Client: My target is a DUF6916 domain-containing protein from Vallitalea guaymasensis, possibly just one domain of it: MVDLSTLSKIDFDTHINTTFNLSKEDTLVDLELIETRDCSTSKIESFSLLFKGPVDTLYPQDTYSLDHEKMGELNILIVPVDKNEKGIYYEAIFTRFKK

My starting design is an antibody Fv: VH: QVQLQQSGAELVKPGASVKLSCKASGYGFSFYTMYWVKQRPGQGLEWIGEIFPFNDNTNFNEKFKSKATLTVDKSSSTAYMQLSSLTSEDSAVYYCTRGSYFDYWGQGTLVTVSA VL: DIQMTQSPASLSVSVGETVTITCRASENIKGYLAWYQQKQGKSPQLLVYAASTLFDGVPSRFSGSGSGTQYSLKINSLQSEDFGSYYCQHNYEGRRTFGGGTKLEIK

Modelled complex:
């Protein structure tokens, strides 16, 4: 289990276009990390991750265990934000005060 | 196959405005930020600003905040940049490019501002 | 604003030589640095991002390194198709600044 507080946007940037496996009730579902965005202010470090999942199954807002080949197991809150013919899209936002 | 196809060259008078287009194909247009970059002849590159098509959020280099307006049309997968109050300093090639690390670029649009 | 100082401005070299281009940031940019190649009359193309990650399809003779304020792009065994201009860019905290560029010419 990776401590999310140790991760910055750049840790995910090297894994854009790679697969994070969502585990639910013994089923693995592929989520592709398709983009990262910096959302920081002068006092707040913030970034967002955008994932694409299968079009046929909606995962509601919740914290899920996502496994990545290189990053390991991450417990990430994702929120469905859009759907089109290519998939269902989810956002995760990381926010913390700058030191 | 990701492609960014930009509109053709523009010859415009000082004080006018011009609207440049960048049509995207081969990827989910709404989910990649579109960036605009200026290159004056024989010179380097300058970031102008960006727009996230999903929610129309923009962010600008302060130098261009009053010069450039960025919009998108999601139904046609097209990004637009309007440049206003043109001067000779605006004569340049303008590129669109996508994603946090500019992984794909348009071919560029030459804008020439001539009295 | 974070300034990027790129050196050298131009370099005349022969095929087969090894080249190093450097980029200095005015502040710590924590590895948020990319390198681009622009051939004459063409759009820029991504080579390296996140300081040292090679973009898919870029030849392994290219490599990026550095941290903090000092970053380098290295080209081993230069090929004829490598001549052109090279730019670094920081993308730290939602801002973006390019270096002044390095023109790589045939000796």

How does it sit?

Consultant: The structures and outcomes here are all computed, with no experiment behind them. Numbering runs sequentially along each chain. VH CDR-H1 lies against the target's strands, with Phe31 on Leu50, Asp82 and Tyr89, and Tyr32 on Ile34 and Glu35. In CDR-H2, Phe52 meets target Arg37 and Phe54 meets Val81. In CDR-H3, Ser100 hydrogen-bonds to the target's Thr36 backbone and Tyr101 to Asp13. VL Tyr32 and Ala50 rest on the target's helical Ile10.

Client: What happens with VH Phe31Leu and Tyr32Gln, plus VL Gly94Asn?

Consultant: The modelled interaction is essentially unchanged, so the start remains the running best. VH Leu31 keeps phenylalanine's partners, but Gln32 loses the packing and hydrogen bond with target Ile34. VL Asn94, in CDR-L3, adds a backbone hydrogen bond to target Asp38. Gain and loss may cancel.

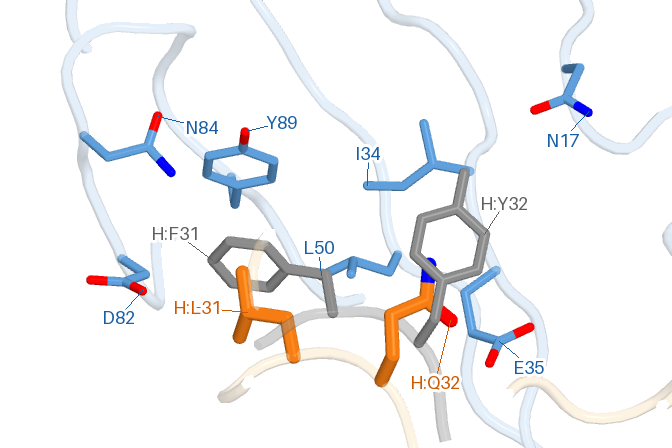
VH Phe31Leu and Tyr32Gln near target Ile34, Glu35 and Leu50, with old side chains gray, new ones orange and target residues blue. Here and below, any dashes link polar atoms that lie close in one sampled model; only those that persist from model to model count as bonds in the text.

Client: And VH Ser100Thr alone?

Consultant: It is predicted to stabilize the complex and becomes the running best. Serine bonded to the target's Thr36 backbone, whereas threonine uses its own backbone to bond to Glu35. VH Thr33 also bonds to Glu35, and VH Tyr101 reaches target Ile16. The branched side chain may settle CDR-H3 against the strand.

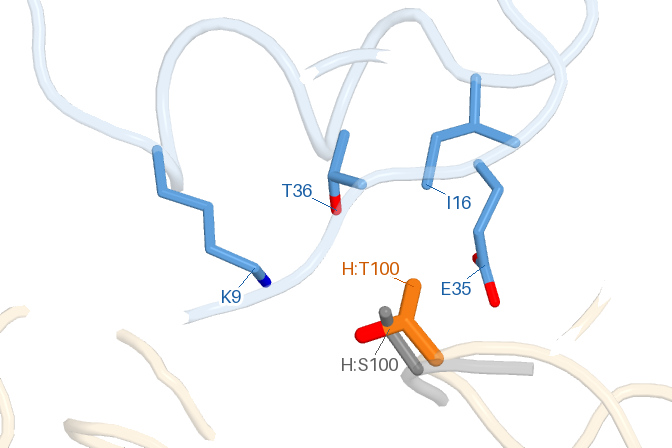
VH Ser100Thr with target Glu35 and Thr36.

Client: What about adding VH Gly28Ser with VL Tyr49Phe and Gly94Asn?

Consultant: The modelled interaction gets stronger, and all three carry forward. VH Gly28 in CDR-H1 had no lasting contact, while serine packs against target Tyr89 and hydrogen-bonds to it. VL Asn94 again engages Asp38, and VL framework position 49 only grazes the helix with either ring. The recent VH Thr33 and Ile16 contacts drop away. This mutant alone cannot apportion the credit.

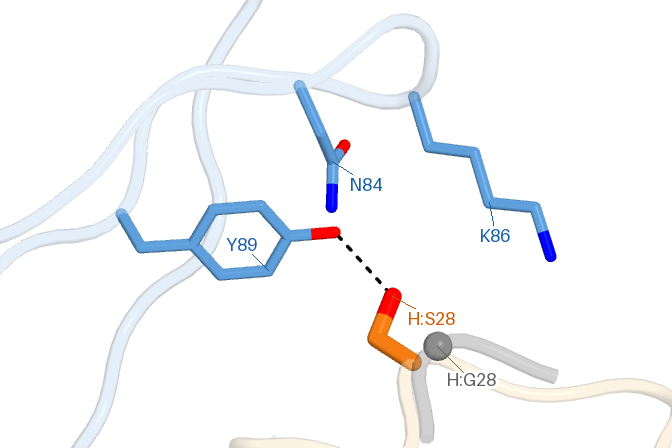
VH Gly28Ser with target Asn84, Lys86 and Tyr89.

Client: How do VH Ser28Gly and Phe52Ser fare with VL Asn94Ser?

Consultant: They are computed to be strongly unfavorable. VH Gly28 gives up the bond to target Tyr89, and Ser52 hardly reaches Arg37, where the ring used to pack. VL Ser94 still bonds to Asp38, so I suspect the VH losses.

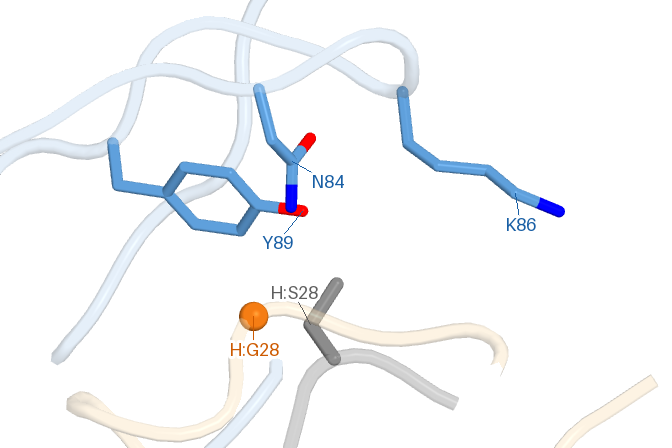
VH Ser28Gly beside target Asn84 and Tyr89.

Client: What does VH Gly99Tyr do?

Consultant: It is predicted to destabilize the complex severely. This CDR-H3 glycine only brushes target Glu35, and the mutant has no reliable placement. The loop may lack room for a ring or need glycine's backbone freedom.

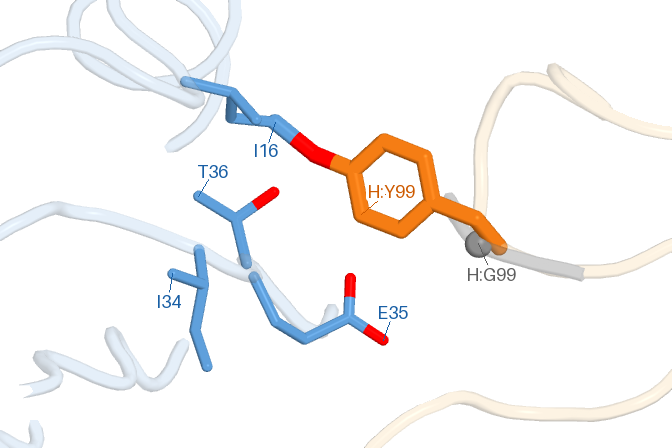
VH Gly99Tyr near target Ile34, Glu35 and Thr36.

Client: Suppose VL reverts, with Phe49Tyr and Asn94Gly?

Consultant: That is computed to be about neutral, and the running best keeps Phe49 and Asn94. Position 49 still skims target Asp13 and Thr14, while Gly94 loses the hydrogen bond to Asp38. Since this pair matters so little, VH Ser28 probably supplied the earlier gain.

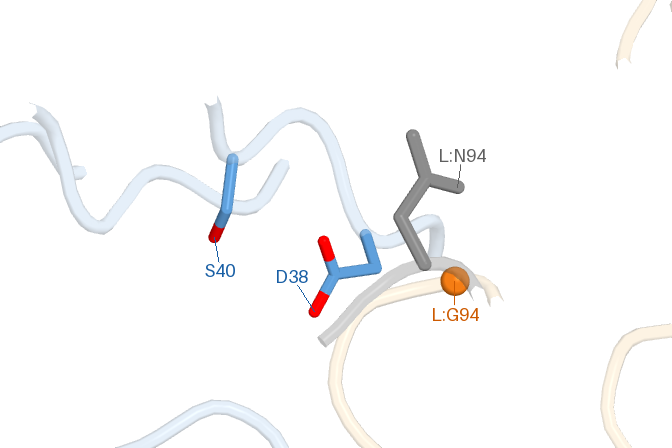
VL Asn94Gly near target Asp38 and Ser40.

Client: How about VH Gly99Val?

Consultant: The modelled interaction gets much weaker. Glycine's light touch on target Glu35 gives way to no trustworthy binding geometry. Valine is much smaller than tyrosine, so even modest bulk seems unwelcome here.

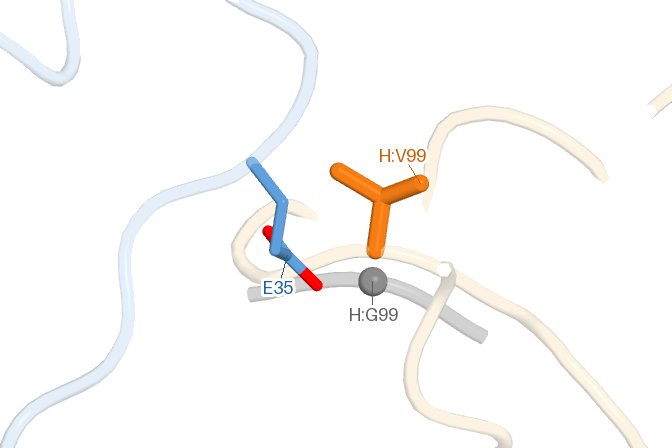
VH Gly99Val beside target Glu35.

Client: And VH Gly26Asp with VL Tyr32Phe and Phe49Pro?

Consultant: This mutant is computed to be highly unfavorable. Its placement is too uncertain to read contacts from. VL Phe32 lacks the hydroxyl that could bond to the target's Ile10 backbone, and Pro49 may distort the framework. VH Asp26 adds charge where glycine merely grazed target Lys86. Any of these could contribute.

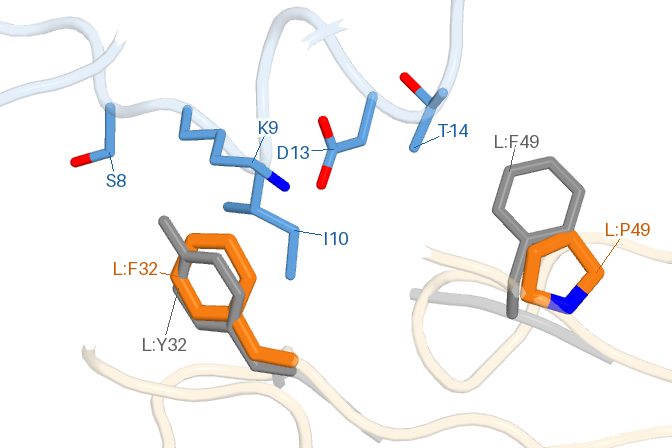
VL Tyr32Phe and Phe49Pro, laid onto the earlier design's pose, near target Lys9, Ile10, Asp13 and Thr14.

Client: What comes of VH Tyr32Phe with VL Thr53Asn?

Consultant: The pair is predicted to stabilize the complex, making a new running best. VH Phe32 loses the bond to the target's Ile34 backbone but packs on Leu50 as well as Ile34 and Glu35, a largely nonpolar patch that may suit a plain ring. In CDR-L2, VL Thr53 scarcely met target Thr14, whereas asparagine packs there and bonds to its backbone. VH Ser28 also switches its hydrogen bond from Tyr89 to Asp82. Either substitution, or both, could explain the gain.

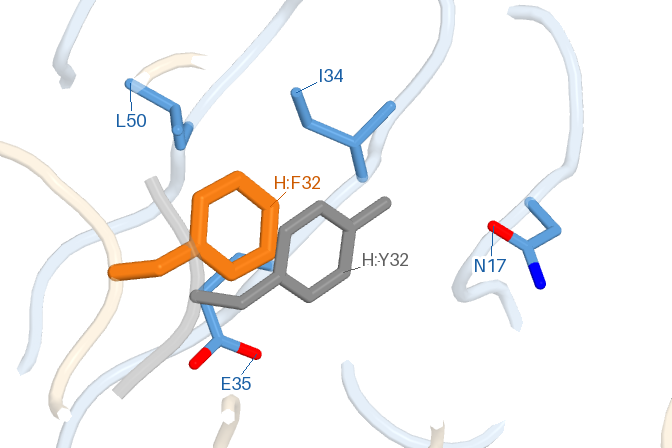
VH Tyr32Phe with target Ile34, Glu35 and Leu50.

Client: What about VH Tyr101Arg with VL Tyr32Trp and Asn94Arg?

Consultant: The modelled interaction weakens sharply, and no dependable docking remains. VH Tyr101 had bonded to target Asp13 and packed on Ile16, VL Tyr32 had covered Lys9 and Ile10, and VL Asn94 had touched Asp38. Arginines near aspartates sound attractive, but charge may not make up for a changed shape. The culprit is unresolved.

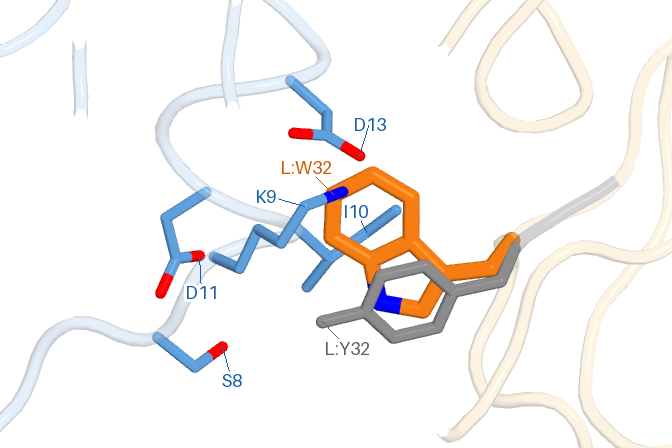
VL Tyr32Trp, laid onto the earlier design's pose, near target Lys9, Ile10 and Asp13.

Client: And VH Ser28Met with VL Ala50Leu?

Consultant: Substantial destabilization is predicted, with no credible pose. Methionine cannot replace VH Ser28's hydroxyl bond to target Asp82. VL Ala50 sat against target Asp13 and Thr14, where leucine may crowd the helix.

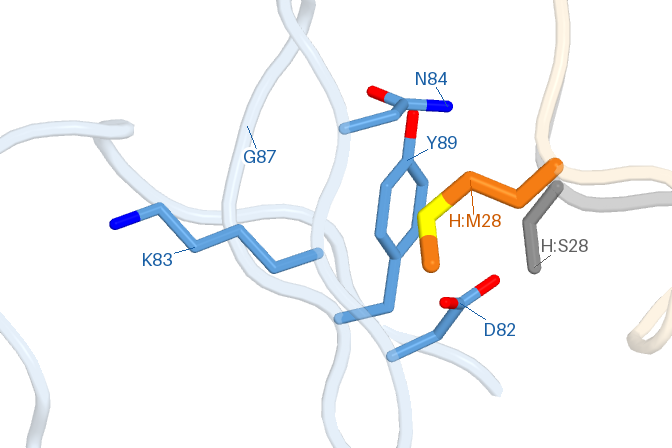
VH Ser28Met, laid onto the earlier design's pose, near target Asp82, Asn84 and Tyr89.

Client: How do VH Ser28Pro and Phe32Tyr compare?

Consultant: They are computed to be unfavorable. Proline packs on target Asp82 and Tyr89 but cannot donate serine's hydrogen bond. Tyr32 keeps phenylalanine's partners without regaining its bond to Ile34, so its hydroxyl seems to earn nothing. VH Thr100 also loses its bond to target Thr36, though it gains one to Lys9.

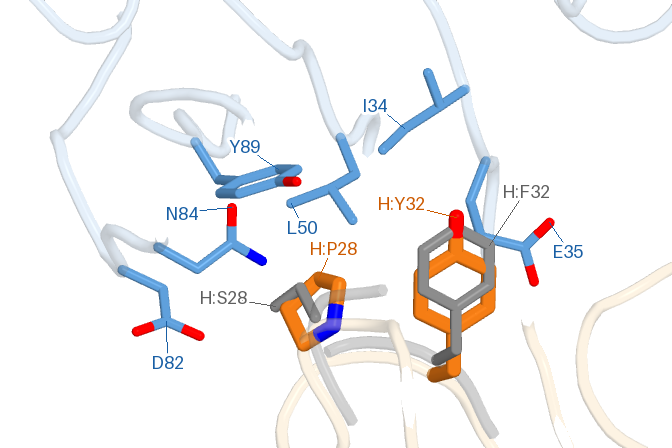
VH Phe32Tyr and Ser28Pro with target Ile34, Leu50, Asp82 and Tyr89.

Client: What if VH Ser28Pro comes with VH Phe52Ser and VL Asp56Glu?

Consultant: The modelled interaction gets weaker. VH Pro28 again forfeits the bond to target Asp82, and Ser52 abandons Arg37, whose charged group can pair well with an aromatic ring. VL position 56 loses only a faint touch on target Asn17, so the VH changes look likelier causes.

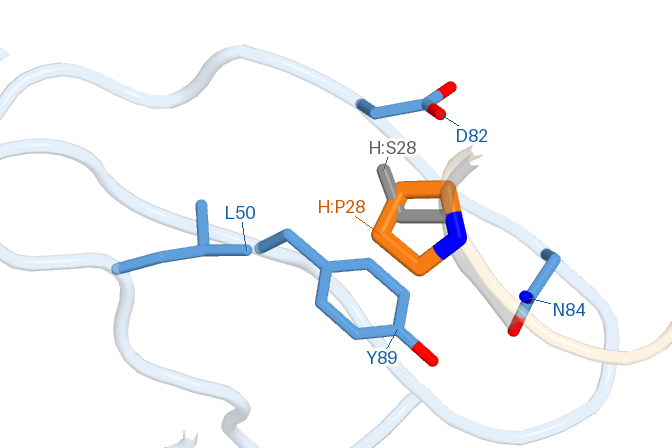
VH Ser28Pro with target Asp82 and Tyr89.

Client: And VH Phe31His and Phe52Met with VL Gly31Trp?

Consultant: Together they are predicted to destabilize the complex greatly. VH His31 keeps target Leu50, Val81 and Asp82 and adds a bond to the Val81 backbone. VH Met52 still lies on Arg37, and VL Trp31 packs on Ile10, which glycine hardly reached. These contacts do not explain the loss.

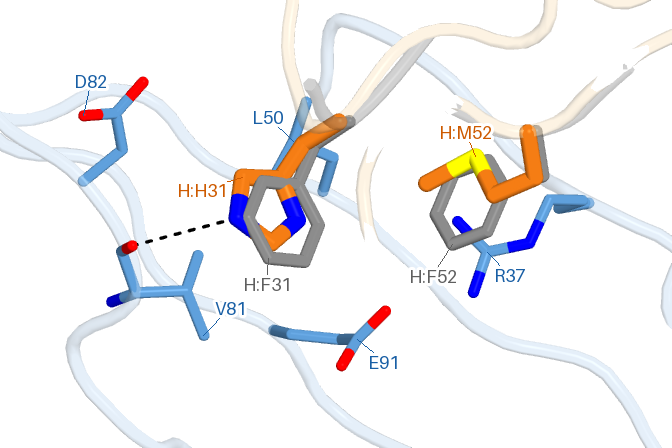
VH Phe31His and Phe52Met with target Arg37, Leu50, Val81 and Asp82.

Client: What does VH Gly99Tyr do in the current running best?

Consultant: Here too it is computed to be very unfavorable. Glycine's slight contact with target Glu35 gives way to an uncertain placement, suggesting that the intervening substitutions have not eased the constraint.

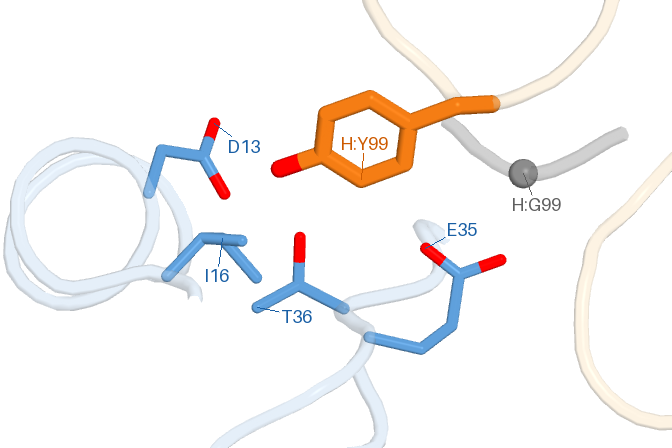
VH Gly99Tyr near target Asp13, Ile16, Glu35 and Thr36.

Client: Which design is best overall?

Consultant: The one carrying VH Gly28Ser, Tyr32Phe and Ser100Thr with VL Tyr49Phe, Thr53Asn and Gly94Asn. Its modelled interaction is much stronger than the start's, and its interface is confidently predicted: VH: QVQLQQSGAELVKPGASVKLSCKASGYSFSFFTMYWVKQRPGQGLEWIGEIFPFNDNTNFNEKFKSKATLTVDKSSSTAYMQLSSLTSEDSAVYYCTRGTYFDYWGQGTLVTVSA VL: DIQMTQSPASLSVSVGETVTITCRASENIKGYLAWYQQKQGKSPQLLVFAASNLFDGVPSRFSGSGSGTQYSLKINSLQSEDFGSYYCQHNYENRRTFGGGTKLEIK

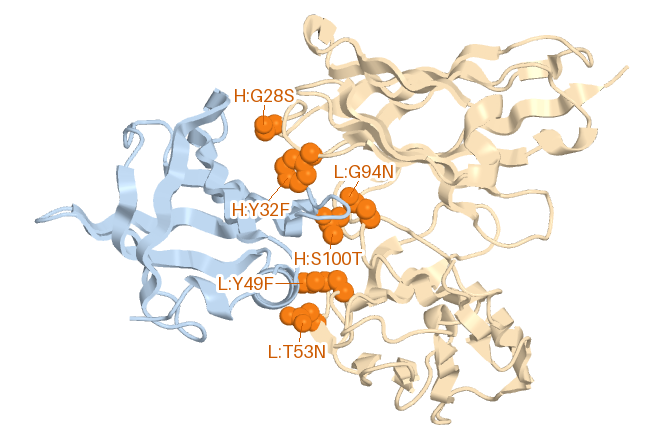
The whole final complex, with the target pale blue, the binder pale orange and side chains that differ from the start as orange spheres.

Client: So what does this target want from a binder?

Consultant: On the strands, the predictions favor a small hydrogen-bond donor at VH 28 for target Asp82 or Tyr89, and threonine at VH 100 for Glu35 and Thr36. They also favor phenylalanines at VH 31, 32 and 52, covering Leu50, Val81, Ile34 and Arg37, although leucine at 31 was tolerated in one combination.

On the helix, they favor tyrosines at VH 101 and VL 32 for Asp13 and Ile10, a small residue at VL 50, and asparagine at VL 53 for Thr14. These preferences come from combined substitutions, so they are less certain. VL 49 seems to accept tyrosine or phenylalanine, and VL 94 glycine or asparagine.

The clearest thing to avoid is bulk at VH 99, where glycine is favored. The predictions also argue against removing the VH 28 hydroxyl, shrinking VH 52 to serine, or assuming that extra contacts from larger side chains mean a better fit.